Target, a DUF995 domain-containing protein from Phyllobacteriaceae (the sequence may be one domain of it): MMKTNRTNRETWSHGRFQGWLRVSSVLAGIVLFSSHSGASEHVVVPENARVMTGVELYTLYRDKTWKWADGAGRMQDKGRVFKAVAGSGETASRAEGRWIVTDRGQLCFKAAWHTQTGTFPDKTCFSHKTYGGTVFQKREPSGDWYVFKNSEPTDSDEFSKLVREDLVSAQLEAIQNPPQNTIQ
Starting binder, a 70-residue minibinder: MTVEEVKELDADELRERLREVYESGELSIEDLFDLKLRYASSEKEFDEHEDEFFAKIDVFDEVIDEYEKQ

This is the structural model for those sequences.
Amino acid sequence: MMKTNRTNRETWSHGRFQGWLRVSSVLAGIVLFSSHSGASEHVVVPENARVMTGVELYTLYRDKTWKWADGAGRMQDKGRVFKAVAGSGETASRAEGRWIVTDRGQLCFKAAWHTQTGTFPDKTCFSHKTYGGTVFQKREPSGDWYVFKNSEPTDSDEFSKLVREDLVSAQLEAIQNPPQNTIQ
Amino acid sequence: MTVEEVKELDADELRERLREVYESGELSIEDLFDLKLRYASSEKEFDEHEDEFFAKIDVFDEVIDEYEKQ
Repeated sequence: MMKTNRTNRETWSHGRFQGWLRVSSVLAGIVLFSSHSGASEHVVVPENARVMTGVELYTLYRDKTWKWADGAGRMQDKGRVFKAVAGSGETASRAEGRWIVTDRGQLCFKAAWHTQTGTFPDKTCFSHKTYGGTVFQKREPSGDWYVFKNSEPTDSDEFSKLVREDLVSAQLEAIQNPPQNTIQ
Repeated sequence: MTVEEVKELDADELRERLREVYESGELSIEDLFDLKLRYASSEKEFDEHEDEFFAKIDVFDEVIDEYEKQ
């Protein structure tokens, strides 16, 4: 089997990335960026793009559920509560904490993640800039910029995964009070 | 009323002050909401004074609700 630099991801990237998977809170943040890293996601942000304000980010994120590939996070306005679920079934992890938006263009979560291997504190931040109605996002500290919301939004935008419905509270209840006959 | 004044008051003082500036006509409901959002953008207060920070945000919500219903 020929191993090249292009196909040798399993020796370096999988090991580091899979190590993070054992800490679900880190995976949840990484998965959001990784699942968004399609062909068009690595973008050059215009030099004159504006840092989004805390007010703009508040409007964007308040009382929204942000769906990701393997879970969801809820930014509840009352109390600035952050709630999240990652994974499903017996291995699901949950988080509770707080969220903030800043005039430096950041959305941050500070939460405790409860996993099968323990409870882990986490702070995850996303930076935002805007230009011509397009919103660019980056996971801090080392993520790449990608388009979060196009000026004419589409169903493929990451923005389309922000929904007003609370998709997290019911999932948290199911984890804590497992139904005996879920299928029935 | 400024964000710096909000930072200097405790939650009980803030409640009294917000009622005062609203009832005097100095600030509208929209102004109270804007002041809340500007205060709530402070990463320093979030990181260093977390419990008090959120208690004050709750006070803003309490006062705004009180006057929007009346």

The binder sits against a patch of the target built from three kinds of structure. A helix supplies Gly54, Val55 and Tyr58. Strands supply Arg98, Trp99, Ile100, Val101, Thr102, Lys110 and Lys123. Loops add Asp77, Lys78, Gly79, Arg80, Asp103 and Arg104. The patch is mostly basic, with a few greasy surfaces and two acidic residues.

The starting binder meets it with helices 3, 4 and 5. On helix 3, Phe33 and Leu37 rest against the target's Tyr58, and Lys36 pairs with Asp77. On helix 4, Glu43 forms salt bridges with Arg104 and Lys123, Asp47 pairs with Lys123, and Phe46 covers Ile100 and Lys110. On helix 5, Glu50 pairs with Lys110, Phe53 meets Ile100, and Phe54 lies against Arg80 and Arg98.

Every structure and every ranking below is a model's opinion of the interface, not a laboratory measurement. Each round is compared with the template, the best design so far.

Round 1: Ala40 to Arg, Ser41 to Thr, Glu43 to Asp, Phe46 to Leu

Four substitutions fall on helices 3 and 4. In the template, Ala40 makes only slight contact with the target, Ser41 touches Thr102, Glu43 bridges Arg104 and Lys123, and Phe46 covers Ile100 and Lys110.

Predicted affinity decreases, and the template stays as it was. The binder shifts. Arg40 gains a salt bridge with Asp103, but Asp43 keeps only Arg104, and Leu46 keeps only Ile100. Phe33 also loses Tyr58. A likely reason is that the shorter acid and the smaller, non-aromatic side chain cover less of the target, though the four changes cannot be separated.

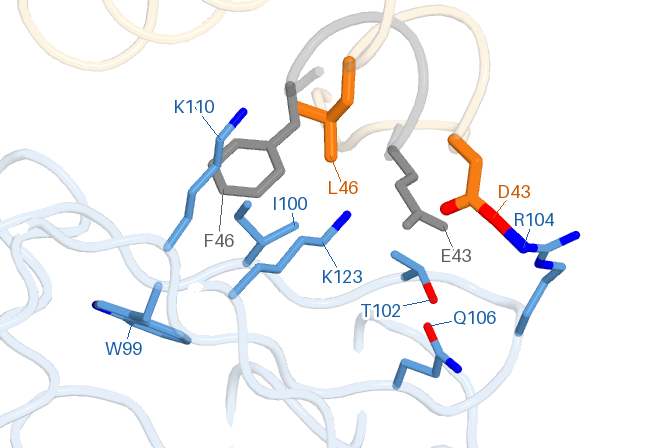
Glu43 to Asp and Phe46 to Leu, with the old side chains in gray, the new ones in orange and target residues including Ile100, Arg104, Lys110 and Lys123 in blue. In every panel, a dashed line is a polar contact in that particular model; the text goes by what most predictions agree on, which may be fewer bonds.

Round 2: Asp58 to Glu

This single substitution is on helix 5, where Asp58 has only slight contact with the target's Gly79.

The predicted effect is positive, and Glu58 joins the template. Glu58 now forms a salt bridge with Arg98. Nearby, the binder's Asp61 and Asp65 pick up contacts with Lys78, while Glu43 gives up Lys123. The extra length of glutamate probably lets the same negative charge reach the arginine.

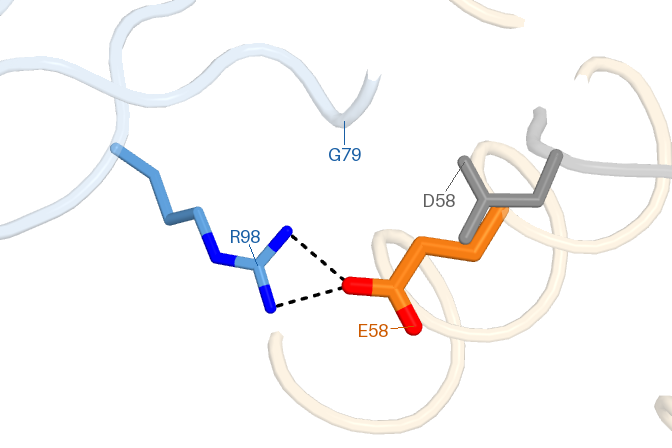
Asp58 to Glu, shown with the target's Gly79 and Arg98.

Round 3: Phe54 to Leu

Phe54, on helix 5, lies across the target's Arg80, Arg98 and Ile100. The substitution keeps the position greasy but removes the aromatic ring.

The result is a large predicted loss, so Phe54 stays in the template. Leu54 touches only Arg98, and Glu58 loses its salt bridge with that same arginine. Because this is the only change, the loss belongs to it. The likely reason is that a flat aromatic ring covers the two arginines and the isoleucine better than a smaller aliphatic group.

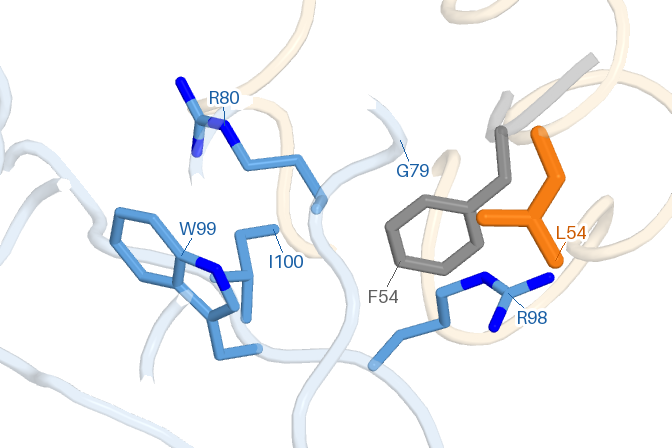
Phe54 to Leu, shown with target residues including Arg80, Arg98 and Ile100.

Round 4: Phe46 to Tyr, Glu66 to Tyr

Phe46, on helix 4, now has a broad set of neighbors on the target: Arg98, Trp99, Ile100, Cys108, Phe109, Lys110 and Lys123. Glu66, on helix 5, has no steady contact with the target.

Predicted affinity increases, and both tyrosines enter the template. Yet Tyr46 is left with Ile100 alone, Tyr66 still touches nothing steadily, and the only new contact is Glu43 against Arg104. The contacts therefore do not explain the gain. Tyrosine keeps the ring and adds a polar hydroxyl, which may suit a surface with lysines close by, but the pair is untested separately.

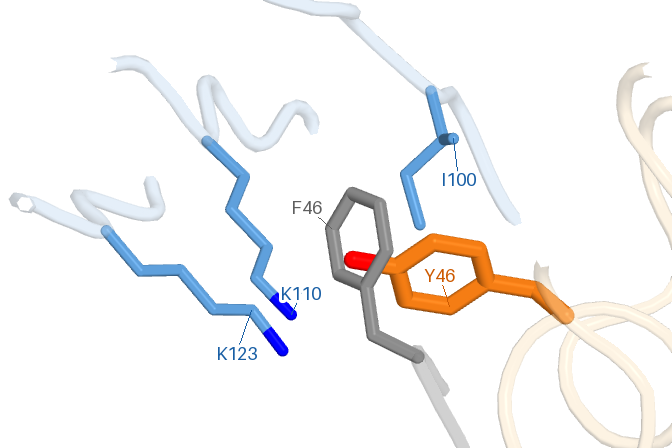
Phe46 to Tyr, with the old binder laid onto the new pose and the target's Ile100, Lys110 and Lys123 drawn.

Round 5: Val6 to Ala, Asp10 to Asn, Asp51 to Glu, Asp61 to Gln

Three of these positions, Val6 on helix 1, Asp10 in a loop and Asp51 on helix 5, have no steady contact with the target. Asp61, on helix 5, does: it lies against Lys78 and hydrogen-bonds to the backbone of Gly79.

There is a predicted gain, and all four substitutions are carried forward. It is not an obvious one. The binder shifts, Gln61 holds no steady contact, and Lys36 loses its salt bridge with Asp77 while moving away from the like-charged Arg80. Glu58 takes up a hydrogen bond to the backbone of Gly79. The contacts do not show which change matters.

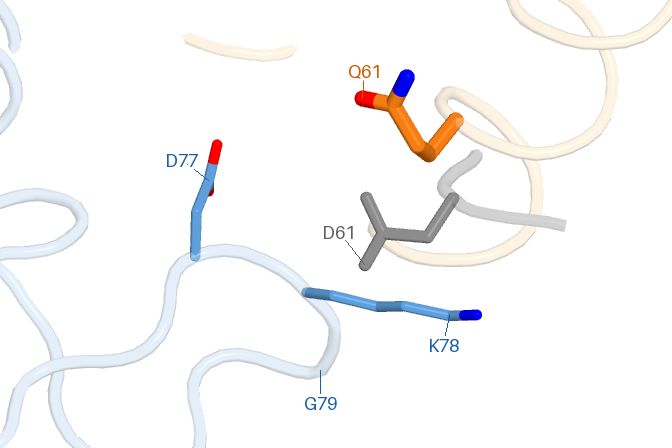
Asp61 to Gln, shown with the target's Asp77, Lys78 and Gly79.

Round 6: Glu30 to Asp

Glu30 is on helix 3 and has no steady contact with the target. The substitution shortens the side chain and keeps its charge.

Predicted affinity is essentially unchanged, and the template keeps Glu30. Asp30 has no steady contact either, so a neutral result is what one would expect from a conservative change away from the interface.

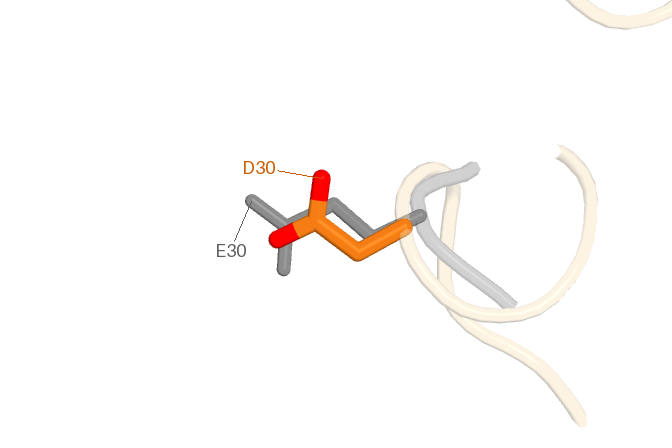
Glu30 to Asp, with no target residue close enough to be drawn.

Round 7: Ser28 to Thr, Ala40 to Val, Glu50 to Asp, Asp65 to Glu

Ser28, in a loop, and Asp65, on helix 5, have no steady contact with the target. Ala40, on helix 3, grazes Arg80 and Val101. Glu50, on helix 5, holds a salt bridge with Lys110.

Predicted affinity falls sharply, and the template is kept. The model no longer places the binder with confidence, so no new contacts can be read. One possible reason is that the shorter Asp50 reaches Lys110 less well, but the bulkier Val40 could also contribute, and nothing here separates them.

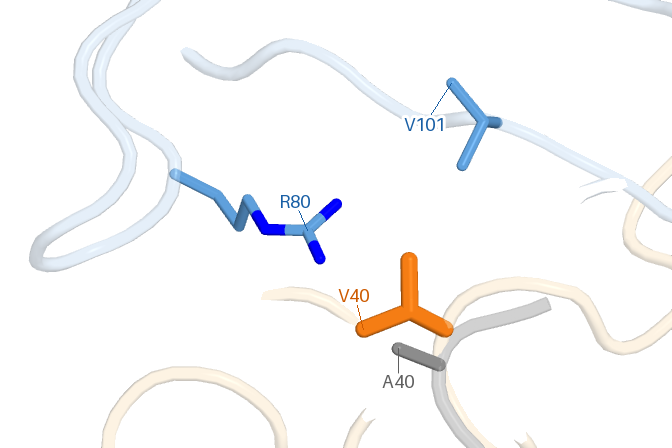
Ala40 to Val, shown with the target's Arg80 and Val101.

Round 8: Arg19 to Ile, Lys36 to Glu, Glu45 to Ala

Arg19, on helix 2, and Glu45, on helix 4, have no steady contact with the target. Lys36, on helix 3, is now only lightly in touch with Tyr58. The substitution there reverses its charge.

The predicted effect is positive, and the template takes all three. Glu36 itself ends near Asp77, a like charge that should not help. Elsewhere, Ile57 settles against Arg80, Glu58 gains a salt bridge with Arg98 in place of its bond to Gly79, and Gln61 hydrogen-bonds to the backbone of Asp77. Removing a positive charge from a largely basic neighborhood may help, though the three changes came together.

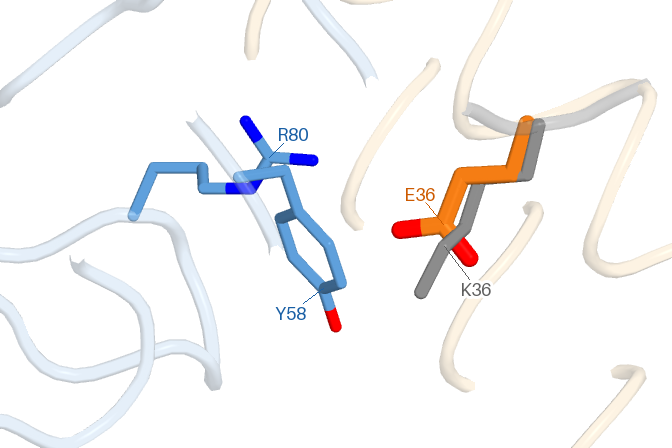
Lys36 to Glu, shown with the target's Tyr58 and Arg80.

Round 9: Glu36 to Asp, Glu43 to Ser, Glu50 to Asp

All three positions are acidic in the template. Glu36 sits near the like-charged Asp77, Glu43 touches Thr102 and bridges Arg104, and Glu50 bridges Lys110.

A large predicted loss follows, and the template does not change. The binder's placement becomes uncertain, so its new contacts are unknown. Serine has no charge to offer Arg104, which is a plausible contributor, but the three substitutions are not resolved from one another.

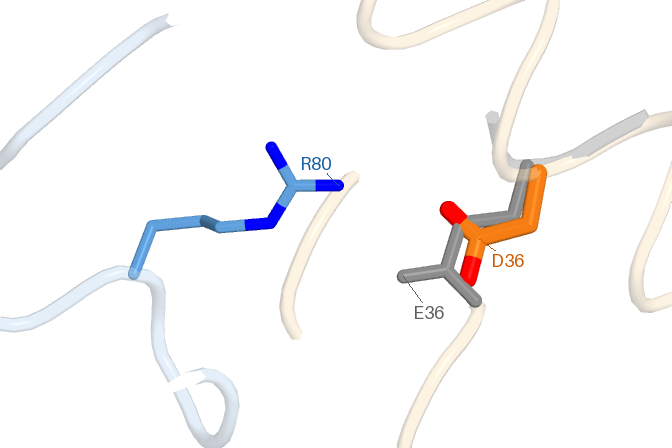
Glu36 to Asp, with the variant laid onto the earlier design's pose and the target's Arg80 drawn.

Round 10: Glu58 to Arg, Gln61 to Met

Both positions are on helix 5. Glu58 bridges Arg98. Gln61 lies against Lys78 and hydrogen-bonds to the side chain of Asp77 and to the backbones of Asp77 and Gly79.

The predicted effect is strongly negative, and the template stands. No reliable pose emerges. Arg58 would place a positive charge where the template meets Arg98, and repulsion there is a likely part of the problem. Met61 also gives up polar bonding, so the blame cannot be assigned to one change.

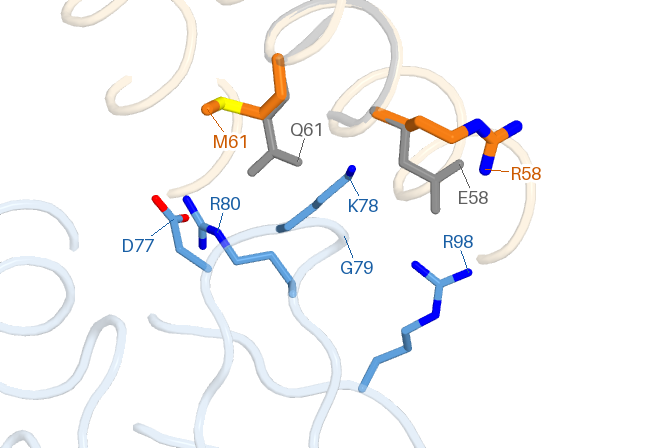
Gln61 to Met and Glu58 to Arg, with the variant laid onto the earlier design's pose and target residues including Asp77, Lys78 and Arg98 drawn.

Round 11: Tyr46 to Leu, Glu50 to Trp

Tyr46 rests on Ile100, and Glu50 bridges Lys110. One substitution removes an aromatic ring and the other introduces one.

Predicted affinity drops by a large margin, leaving the template as it was. Trp50 covers Arg98, Ile100 and Lys110, while Leu46 has only a faint contact with Lys123. Glu43 loses Thr102, and Gln61 loses its bond to the side chain of Asp77. More surface contact at position 50 evidently does not compensate, perhaps because the negative charge facing Lys110 is gone.

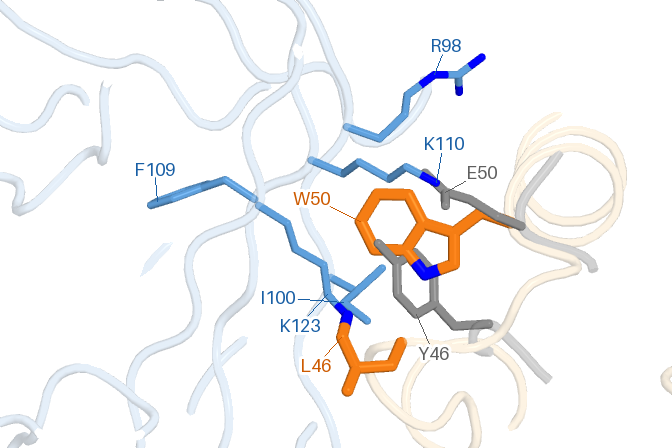
Tyr46 to Leu and Glu50 to Trp, with the old binder laid onto the new pose and target residues including Arg98, Ile100 and Lys110 drawn.

Round 12: Tyr46 to Ile, Phe53 to Leu

Tyr46 again rests on Ile100. Phe53, on helix 5, makes light contact with the same isoleucine.

The outcome is another large predicted loss, and neither substitution is kept. Ile46 actually touches more of the target, reaching Ile100, Cys108, Phe109 and Lys110, and Leu53 still grazes Ile100. However, Glu43 loses both Thr102 and its salt bridge with Arg104, and Lys44 comes close to that arginine. The like charges of Lys44 and Arg104 are a likely cost.

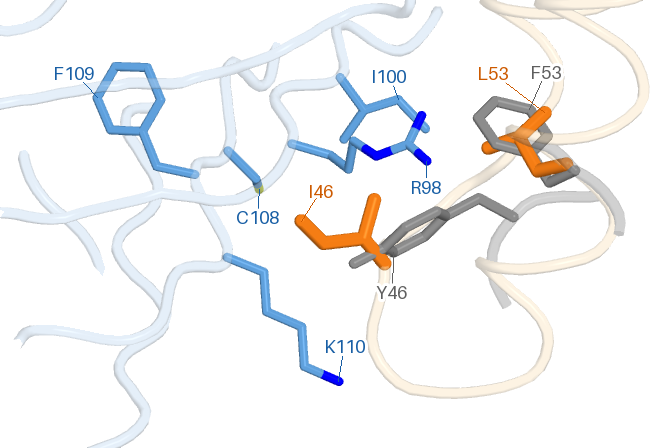
Tyr46 to Ile and Phe53 to Leu, with the old binder laid onto the new pose and target residues including Ile100, Phe109 and Lys110 drawn.

Round 13: Tyr46 to Phe, Glu58 to Asp

This pair returns both positions to their starting residues. In the template, Tyr46 rests on Ile100 and Glu58 bridges Arg98.

Predicted affinity decreases greatly, so the template keeps Tyr46 and Glu58. The contacts alone would not suggest it: Phe46 spreads over Arg98, Ile100, Cys108, Phe109, Lys110 and Lys123, Asp58 still bridges Arg98, and Glu36 gains Arg80. But the binder shifts, Phe33 loses Tyr58, and Ile57 loses Arg80. Those losses may matter, though the contacts do not settle it.

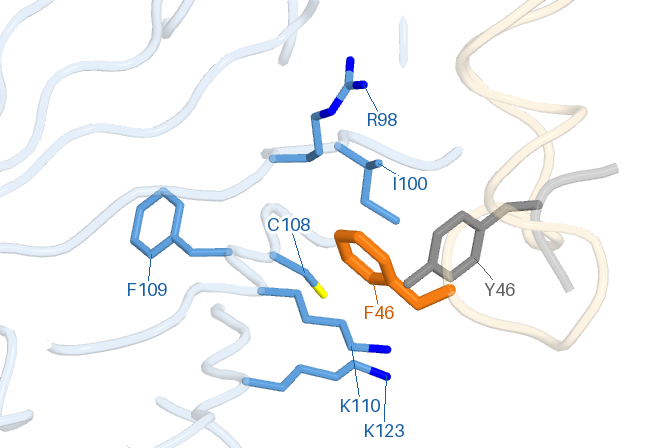
Tyr46 to Phe, with the old binder laid onto the new pose and target residues including Ile100, Lys110 and Lys123 drawn.

Round 14: Phe33 to Asn, Leu37 to Gln, Tyr46 to Gly, Phe54 to His

Four greasy or aromatic contacts change at once. Phe33 rests on Tyr58, Leu37 on Val55 and Tyr58, Tyr46 on Ile100, and Phe54 on Arg80, Arg98 and Ile100.

The predicted loss is large, and the template is retained. The model cannot place this variant reliably. Replacing so much nonpolar surface with polar or absent side chains probably weakens the hold on Val55, Tyr58 and Ile100, with no way to rank the four.

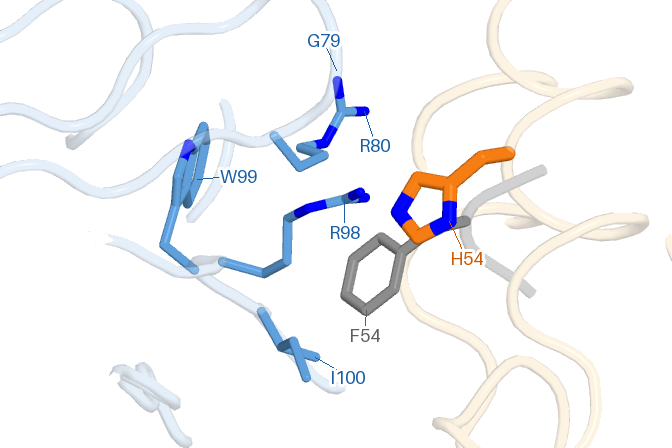
Phe54 to His, shown with target residues including Arg80, Arg98 and Ile100.

Round 15: Phe33 to Lys, Glu43 to Ser, Tyr46 to Val, Glu58 to Met

Phe33 rests on Tyr58, Glu43 touches Thr102 and bridges Arg104, Tyr46 rests on Ile100, and Glu58 bridges Arg98.

The predicted effect is strongly negative, and the template remains in place. Lys33 has no steady contact, Ser43 keeps Thr102 but not Arg104, Val46 keeps Ile100, and Met58 moves to Lys78 and Gly79. Glu36 does gain a salt bridge with Arg80. The likeliest reason is the loss of two acidic partners for target arginines, alongside the loss of Phe33's contact.

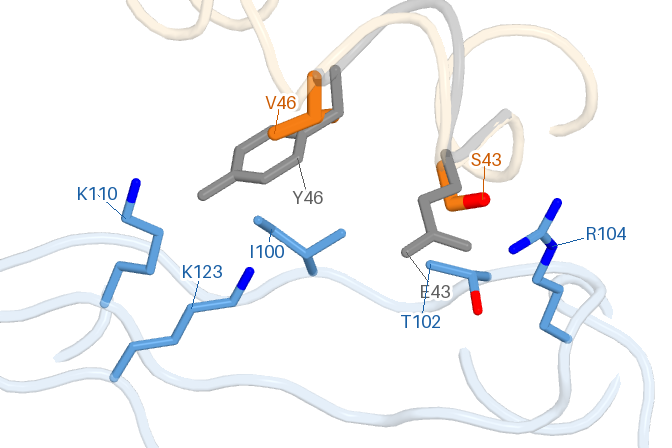
Tyr46 to Val and Glu43 to Ser, shown with target residues including Ile100, Thr102 and Arg104.

Round 16: Ala40 to Arg, Ser41 to Leu, Glu43 to Thr, Glu58 to Asp

Ala40 grazes Arg80 and Val101. Ser41 makes a backbone-to-backbone hydrogen bond with Asp103. Glu43 touches Thr102 and bridges Arg104, and Glu58 bridges Arg98.

Predicted affinity falls steeply, and none of the four is adopted. The pose is too uncertain to read. Thr43 cannot supply the charge that pairs with Arg104, which may contribute, but the larger side chains at positions 40 and 41 changed at the same time.

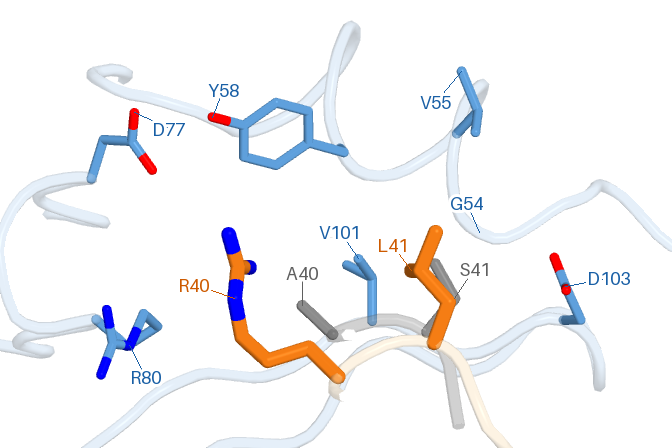
Ser41 to Leu and Ala40 to Arg, shown with target residues including Tyr58, Arg80, Val101 and Asp103.

What this target wants

The overall best is the template that emerged from round 8, and it is predicted to be far better than the starting binder.

Final binder: MTVEEAKELNADELRERLIEVYESGELSIEDLFDLELRYASSEKAYDEHEEEFFAKIEVFQEVIDYYEKQ

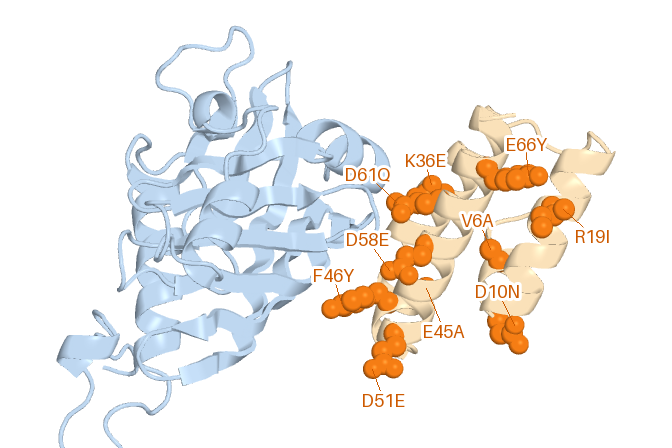
The whole final complex, with the target in pale blue, the binder in pale orange and the side chains that differ from the start as orange spheres.

The predictions favor acidic side chains facing the target's basic residues. Glu58 opposite Arg98 has the clearest support, since lengthening aspartate to glutamate was tested alone. Glu43 opposite Arg104 and Glu50 opposite Lys110 fit the same pattern, but every change there came with others.

They also favor aromatic and greasy contacts at specific points. Phe54, across Arg80, Arg98 and Ile100, is firmly supported by its single change to leucine. Tyr46 on Ile100 outlasts every alternative tried, though always in combination and for reasons the contacts do not reveal. Phe33 and Leu37 against Val55 and Tyr58 look worth keeping, on weaker evidence. At position 61, glutamine's polar bonds with Asp77 and Gly79 seem useful. At position 36, glutamate replaces lysine in an improved design, but two other changes came with it and no clear contact explains it.

What the predictions advise against is shortening or neutralizing those acids, placing a positive charge opposite Arg98, and trimming Phe54. Larger side chains at position 40 never appear in an improved design, but they were never tested alone. A longer list of contacts is not by itself a sign of a better predicted binder.